Client: The target is the tail terminator from Appavirus, possibly just one domain of it.

Target sequence: MTTWLRELRYAVADTTAAESAGLITWRRPDGPEPVYLPSEIGIHGVVMPESPDEAIALNLYPVQESPDTIVGAQFRMRAKTDSRLDLIEDALSNCWLDRWGGTLGGIRLVLATWASGASLGQDQNGRLERSANVYLRVERPLAHRTT

Starting minibinder, 94 residues: MKKKLYVLALVTKDGKNYTVVVFNTEEKLKEYYEDNAADLPDVEAEFLSAKESLEKLKKADVKKVFLQPNLENGPATEMEPEELEEKIEELENQ

Predicted structure:
Amino acid sequence: MTTWLRELRYAVADTTAAESAGLITWRRPDGPEPVYLPSEIGIHGVVMPESPDEAIALNLYPVQESPDTIVGAQFRMRAKTDSRLDLIEDALSNCWLDRWGGTLGGIRLVLATWASGASLGQDQNGRLERSANVYLRVERPLAHRTT
Amino acid sequence: MKKKLYVLALVTKDGKNYTVVVFNTEEKLKEYYEDNAADLPDVEAEFLSAKESLEKLKKADVKKVFLQPNLENGPATEMEPEELEEKIEELENQ
């Protein structure tokens, strides 16, 4: 069973990559894990890959189910330098800060807001990590809500 | 009075990257797994008690874990296993 939240996650990744001015790439999973070129900054699932050095991990989590549906989207980003992380974070904020309206994979977006960001320090290989959290107010596609 | 917590441990095949997800019901934890991890073939998942998850982290000599405290606890954080034990106790008492 494909959940609406999985479709939302795919749409978030697709939108992020499309609006990143070529900085971020996303490939929809179709069986095996997507392969990214060494020069690409790929969006991965909830668990950060061991390589390449520059990567984004994305997961969604419930924030509020009622009366309005708010879903949290967490981007974990990794790079070798703060300046590269700044570029990634700027691309994310250009996409998601105060974003009004539209749809995400057929799901109506009311408002996306930048909820938080934080430094996560270094990993075992000295690479820097940050997180960014975006709250997505959406209209969940429930049977009783369709006309 | 302590709340019962349900834990999902997600780990890459190489054993190096851990994410720990906590919910107050098993049903919500299973939904999170289906939404975020079931489509990831290189990730192994275990549904554990809080005690079991801490024991596994200690045995695996994991240096850092990524805690996703869902519903009532805000965005995910990265921490050492010792910090995770303290955080789980906090969540159980809320």

Where is the site?

Consultant: It spans the target's early helix around Arg9, a hydrophobic stretch at Val46 and Val47, and strands carrying Asn59, Tyr61 and Leu120. Every structure and binding effect here is computed, and however plausible, none is measured.

Client: What does the first step, K16L, A37L and L40I, do?

Consultant: It scores below the start. Binder Lys16 and Ala37 originally graze target Glu50 and Val46, while binder Leu40 rests against target Gly45. The variant has no reliable placement, so no single substitution can be blamed.

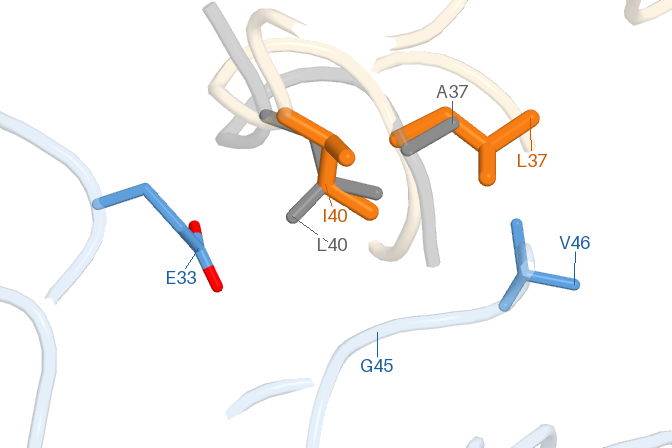
L40I and A37L near target Glu33, Gly45 and Val46, with old side chains gray, new ones orange and target residues blue. Only one of the repeated predictions is pictured each time, with dashes for its possible hydrogen bonds; only those that persist from model to model count as bonds in the text.

Client: And N36V alone?

Consultant: It is predicted to weaken binding. Binder Asn36, in the first helix, lies against target Asn59 and hydrogen-bonds to the Leu60 backbone. Valine's side chain cannot make that bond, which may explain why the binding arrangement becomes uncertain.

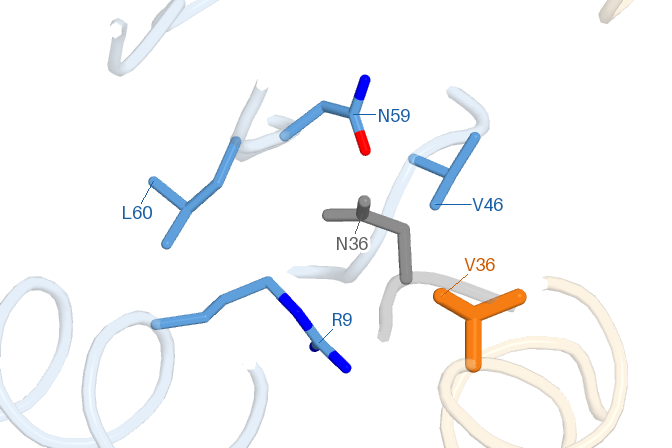
N36V beside target Asn59 and Leu60.

Client: What about Y32S, N36W and E78V?

Consultant: That variant underperforms the start in silico and cannot be placed with confidence. It removes binder Glu78's like-charge pairing with target Glu129, but also replaces Tyr32, which hydrogen-bonds to target Asn59, and Asn36. Losing those polar anchors plausibly outweighs any relief.

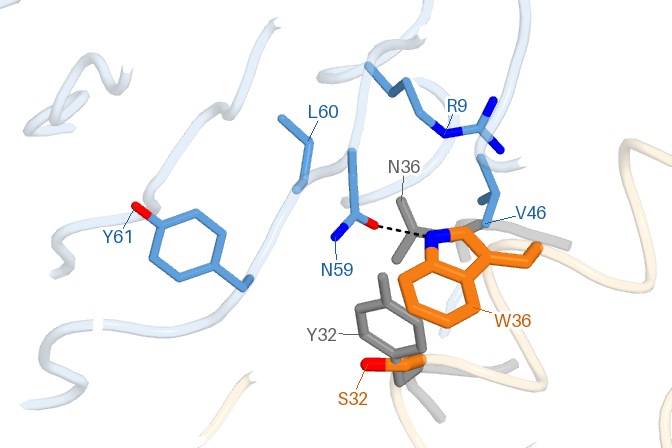
N36W and Y32S near target Asn59, Leu60 and Tyr61.

Client: How do D35N and N36Y fare?

Consultant: By the model, this pair is less likely to bind than the start, and its position is unresolved. Binder Asp35 originally meets target Thr3, Leu5 and Arg9. Every replacement of Asn36 so far accompanies a decline, suggesting a need for its small amide, though only valine is tested alone.

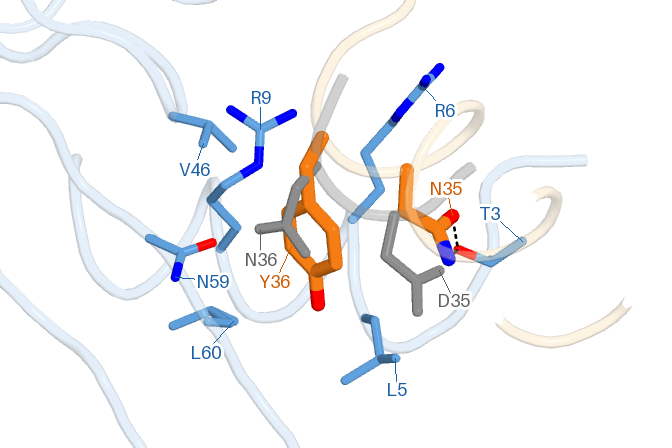
N36Y and D35N among target Thr3, Arg9, Asn59 and Leu60.

Client: And F23Y, E34Q and Q68E?

Consultant: They score level with the start, which remains the running best. Binder position 68 trades target Tyr61 for Val46 and a hydrogen bond to Asn59. Binder positions 23, 34 and 66 lose touch with target Pro62, Arg6 and Gln74, respectively. Gains and losses may cancel.

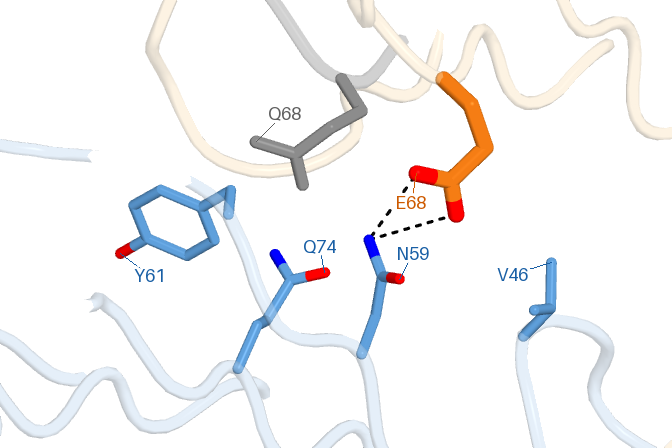
Q68E near target Val46, Asn59 and Tyr61.

Client: What happens with D14R and D35N?

Consultant: Together they are predicted to strengthen binding, and become the running best. Binder Asp14, in a loop, sat near the like-charged target Glu50; arginine removes that clash without forming a lasting contact. Binder Asn35 gives up the hydrogen bond to target Thr3, touches Thr2, and keeps Leu5 and its backbone bond to Arg9. Binder Leu10 also reaches target Val46, though some other contacts go. Charge relief is a plausible reason, but neither substitution is isolated.

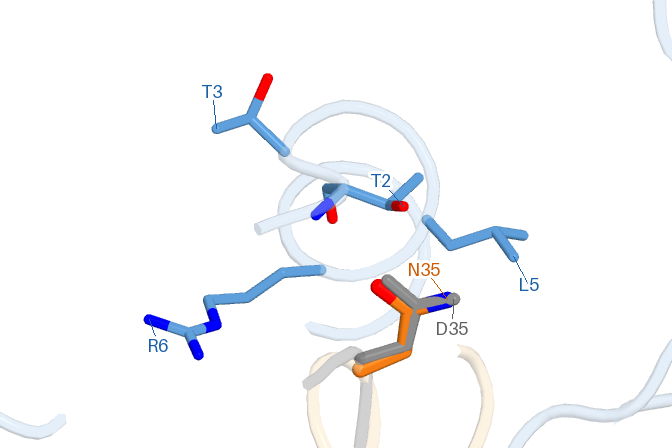
D35N beside target Thr2, Thr3 and Leu5.

Client: What does E78W do on top of that?

Consultant: It outperforms the running best in silico and is kept. Binder Glu78, on the fifth strand, only brushes target Leu120 and Gln122, whereas tryptophan lies against Glu129. A broad, neutral ring probably suits that acidic neighbour better than another acid does.

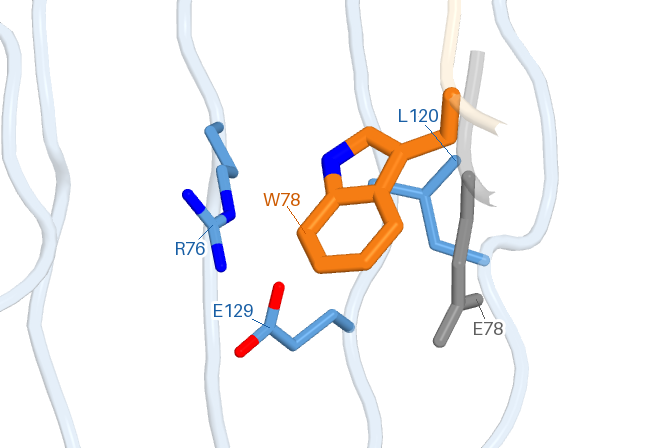
E78W near target Arg76, Leu120 and Glu129.

Client: Then L40I with F66A?

Consultant: This scores far below the running best, with no dependable placement. Binder Leu40 rests on target Gly45, and binder Phe66 lightly touches target Gln74 and Arg76. Isoleucine may fit poorly, or losing the ring may hollow out the binder; the step cannot separate these.

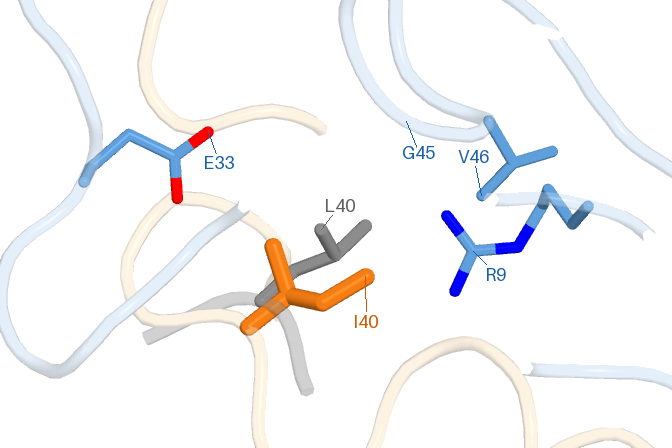
L40I near target Glu33, Gly45 and Val46.

Client: And L71M with T77G?

Consultant: The model rates this more likely to bind, so both carry forward. Neither original residue holds a steady contact. Now binder Met71, in a loop, leans on target Tyr61, and Gly77 skims Leu120. Binder Trp78 gains a backbone-to-backbone hydrogen bond with target Leu120 and touches Gln122, while binder Gln68 loses its bond to target Asn59. Methionine suits aromatic faces, and glycine may let the strands approach, but the credit is shared.

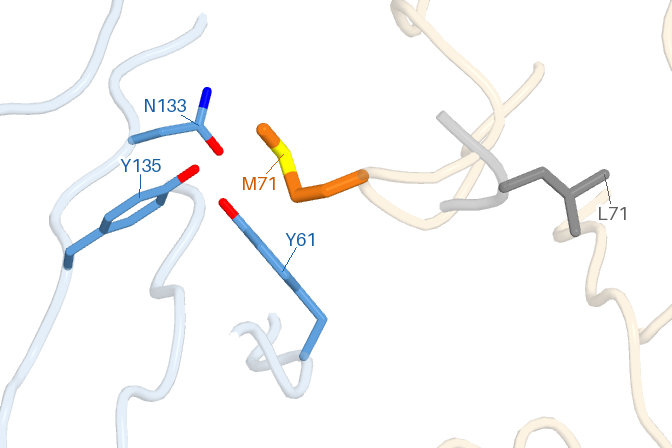
L71M near target Tyr61, Asn133 and Tyr135.

Client: How about L10M, K64T and A76R?

Consultant: They are predicted to weaken binding greatly, and the arrangement becomes unclear. Beforehand, binder Leu10 covers target Val47, Lys64 bonds to the target's Gln122 backbone and touches Gln124, and Ala76 just reaches target Leu120. Threonine may be too short or arginine too bulky, but that is conjecture.

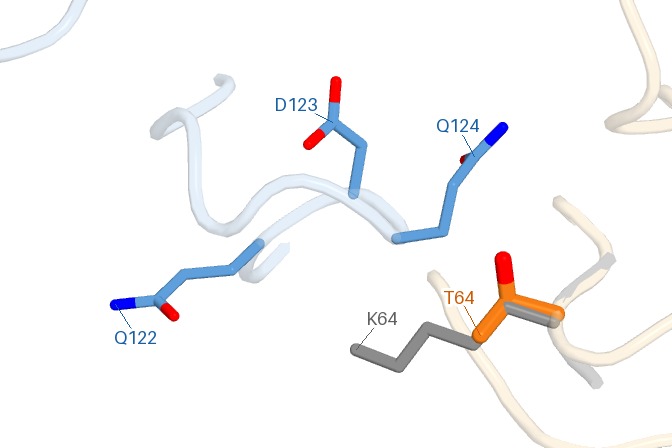
K64T beside target Gln122, Asp123 and Gln124.

Client: What of K30E, Y32F and L40V?

Consultant: The trio scores above the running best and replaces it. Binder Phe32 loses tyrosine's hydrogen bond to target Asn59 yet still sits against Asn59 and Val46, so the hydroxyl appears dispensable. Binder Val40 keeps target Gly45 and exchanges Glu33 for Val46, a natural hydrophobic partner. Position 30 makes no steady contact either way. Binder Thr12 and Lys16 also gain hydrogen bonds to target Glu50. Which substitution matters most is unresolved.

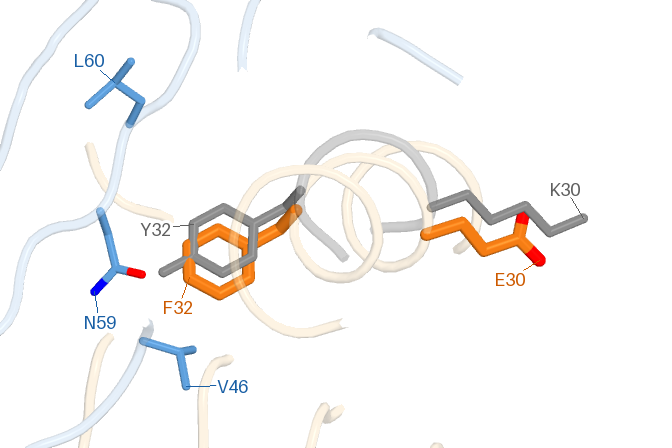
Y32F and K30E, shown with target Val46, Asn59 and Leu60.

Client: And R14F, D39A and P41A?

Consultant: In silico, they underperform the running best. Binder Asp39, in a loop, forms a salt bridge with target Arg9 and a hydrogen bond to Tyr10; alanine makes neither. Binder position 41 leaves target Pro32, and positions 12, 14 and 16 lose contact with target Glu50. New contacts with target Thr2 and Glu65 apparently fail to compensate. The missing acid is a likely contributor.

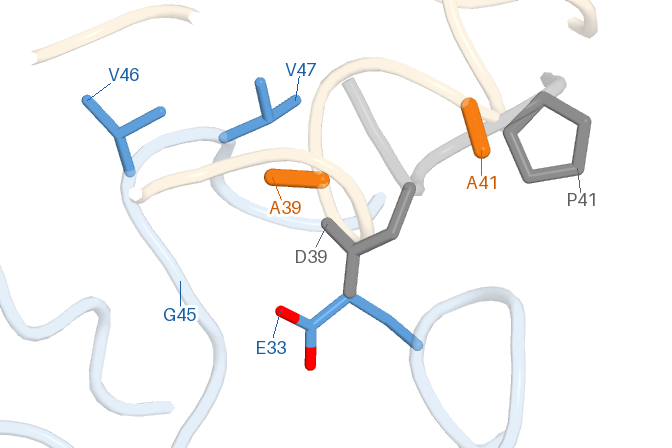
D39A and P41A near target Glu33, Gly45, Val46 and Val47.

Client: What does N24Q do by itself?

Consultant: It is far less likely to bind, by the model. Neither side chain at this binder loop position steadily touches the target, yet binder Thr12, Thr19 and Ala37 lose contacts with target Glu50, Val47 and Val46, respectively. The effect looks indirect, perhaps through loop shape.

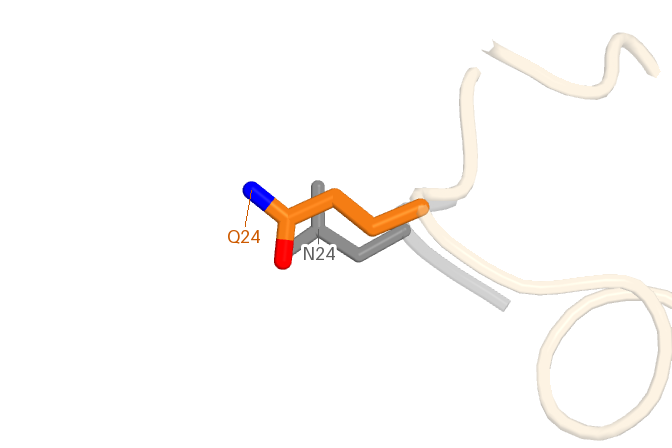
N24Q, with no target residue close enough to draw.

Client: And N24Q together with E80P?

Consultant: That also scores far below the running best. Binder position 80 has no steady target contact before or after. The same contacts with target Glu50, Val47 and Val46 disappear, consistent with Gln24 causing the decline.

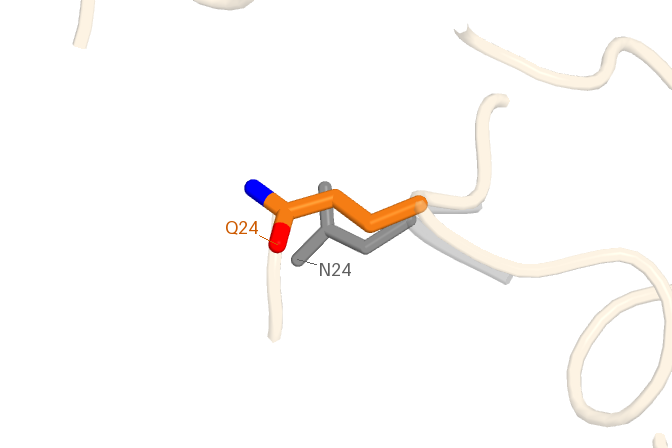
N24Q in the double variant, with no target residue near enough to show.

Client: What about L10F, E34L and K64R?

Consultant: A large weakening of binding is predicted. Binder Phe10 adds target Val46 to Val47, Leu34 loses the backbone hydrogen bond to target Arg6, and Arg64 keeps target Gln122 and Gln124 but drops Asp123. These modest shifts do not readily explain so large a fall.

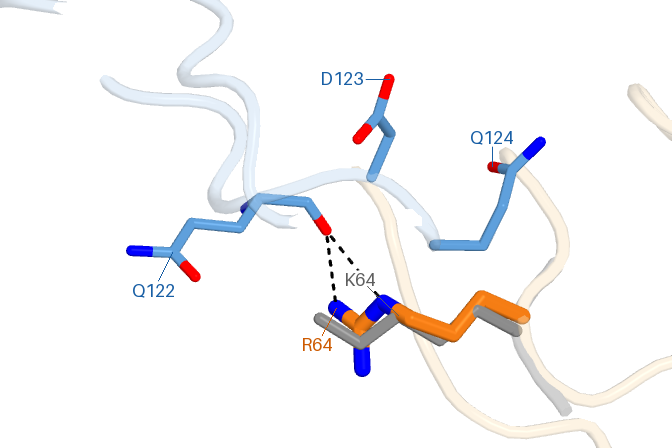
K64R beside target Gln122, Asp123 and Gln124.

Client: And A9E?

Consultant: It scores about the same as the running best and is not kept. Binder position 9, on the first strand, has no steady target contact either way. Binder Pro75 gains contacts, including target Leu120, while Asn17 loses its bond to the target's Met48 backbone.

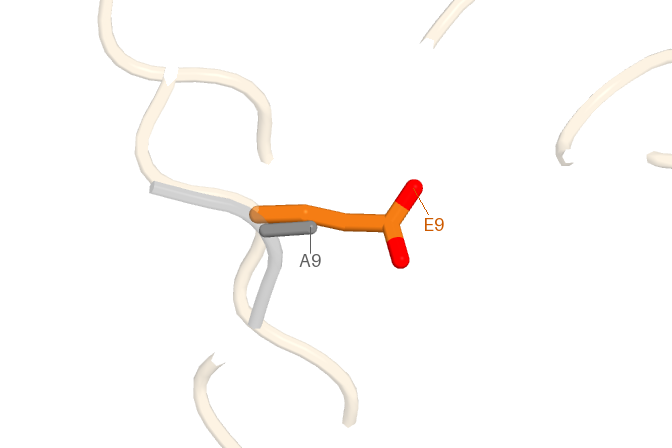
A9E, with no target residue within drawing range.

Client: Which design comes out best overall?

Consultant: The one carrying D14R, K30E, Y32F, D35N, L40V, L71M, T77G and E78W. It scores far above the start, with a confidently predicted interface.

Final sequence: MKKKLYVLALVTKRGKNYTVVVFNTEEKLEEFYENNAADVPDVEAEFLSAKESLEKLKKADVKKVFLQPNMENGPAGWMEPEELEEKIEELENQ

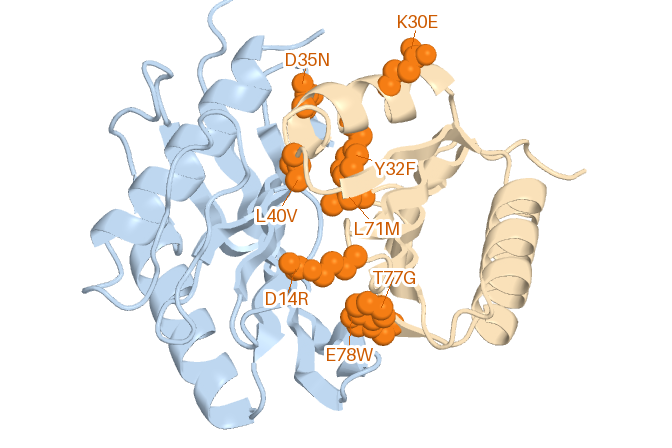
The whole final complex, with the target pale blue, the binder pale orange and side chains that differ from the start as orange spheres.

Client: So what does this target want from a binder?

Consultant: The predictions favor hydrophobic cover for target Val46 and Val47, supplied by binder Leu10, Phe32, Ala37, Val40 and Val43. Around it they favor precise polar partners: binder Asn36 for the target's Leu60 backbone, Asp39 for Arg9 and Tyr10, Thr12 for Glu50, and Lys64 for the Gln122 backbone. They also favor a flexible methionine at binder position 71 against target Tyr61, and glycine followed by tryptophan at 77 and 78 alongside target Leu120 and Glu129.

They argue against placing acids near target Glu50 or Glu129, replacing binder Asn36, or lengthening Asn24 to glutamine, even though it makes no steady contact. Isoleucine at 40 and alanine at 39 or 66 also look unfavorable, although each appears only alongside other substitutions.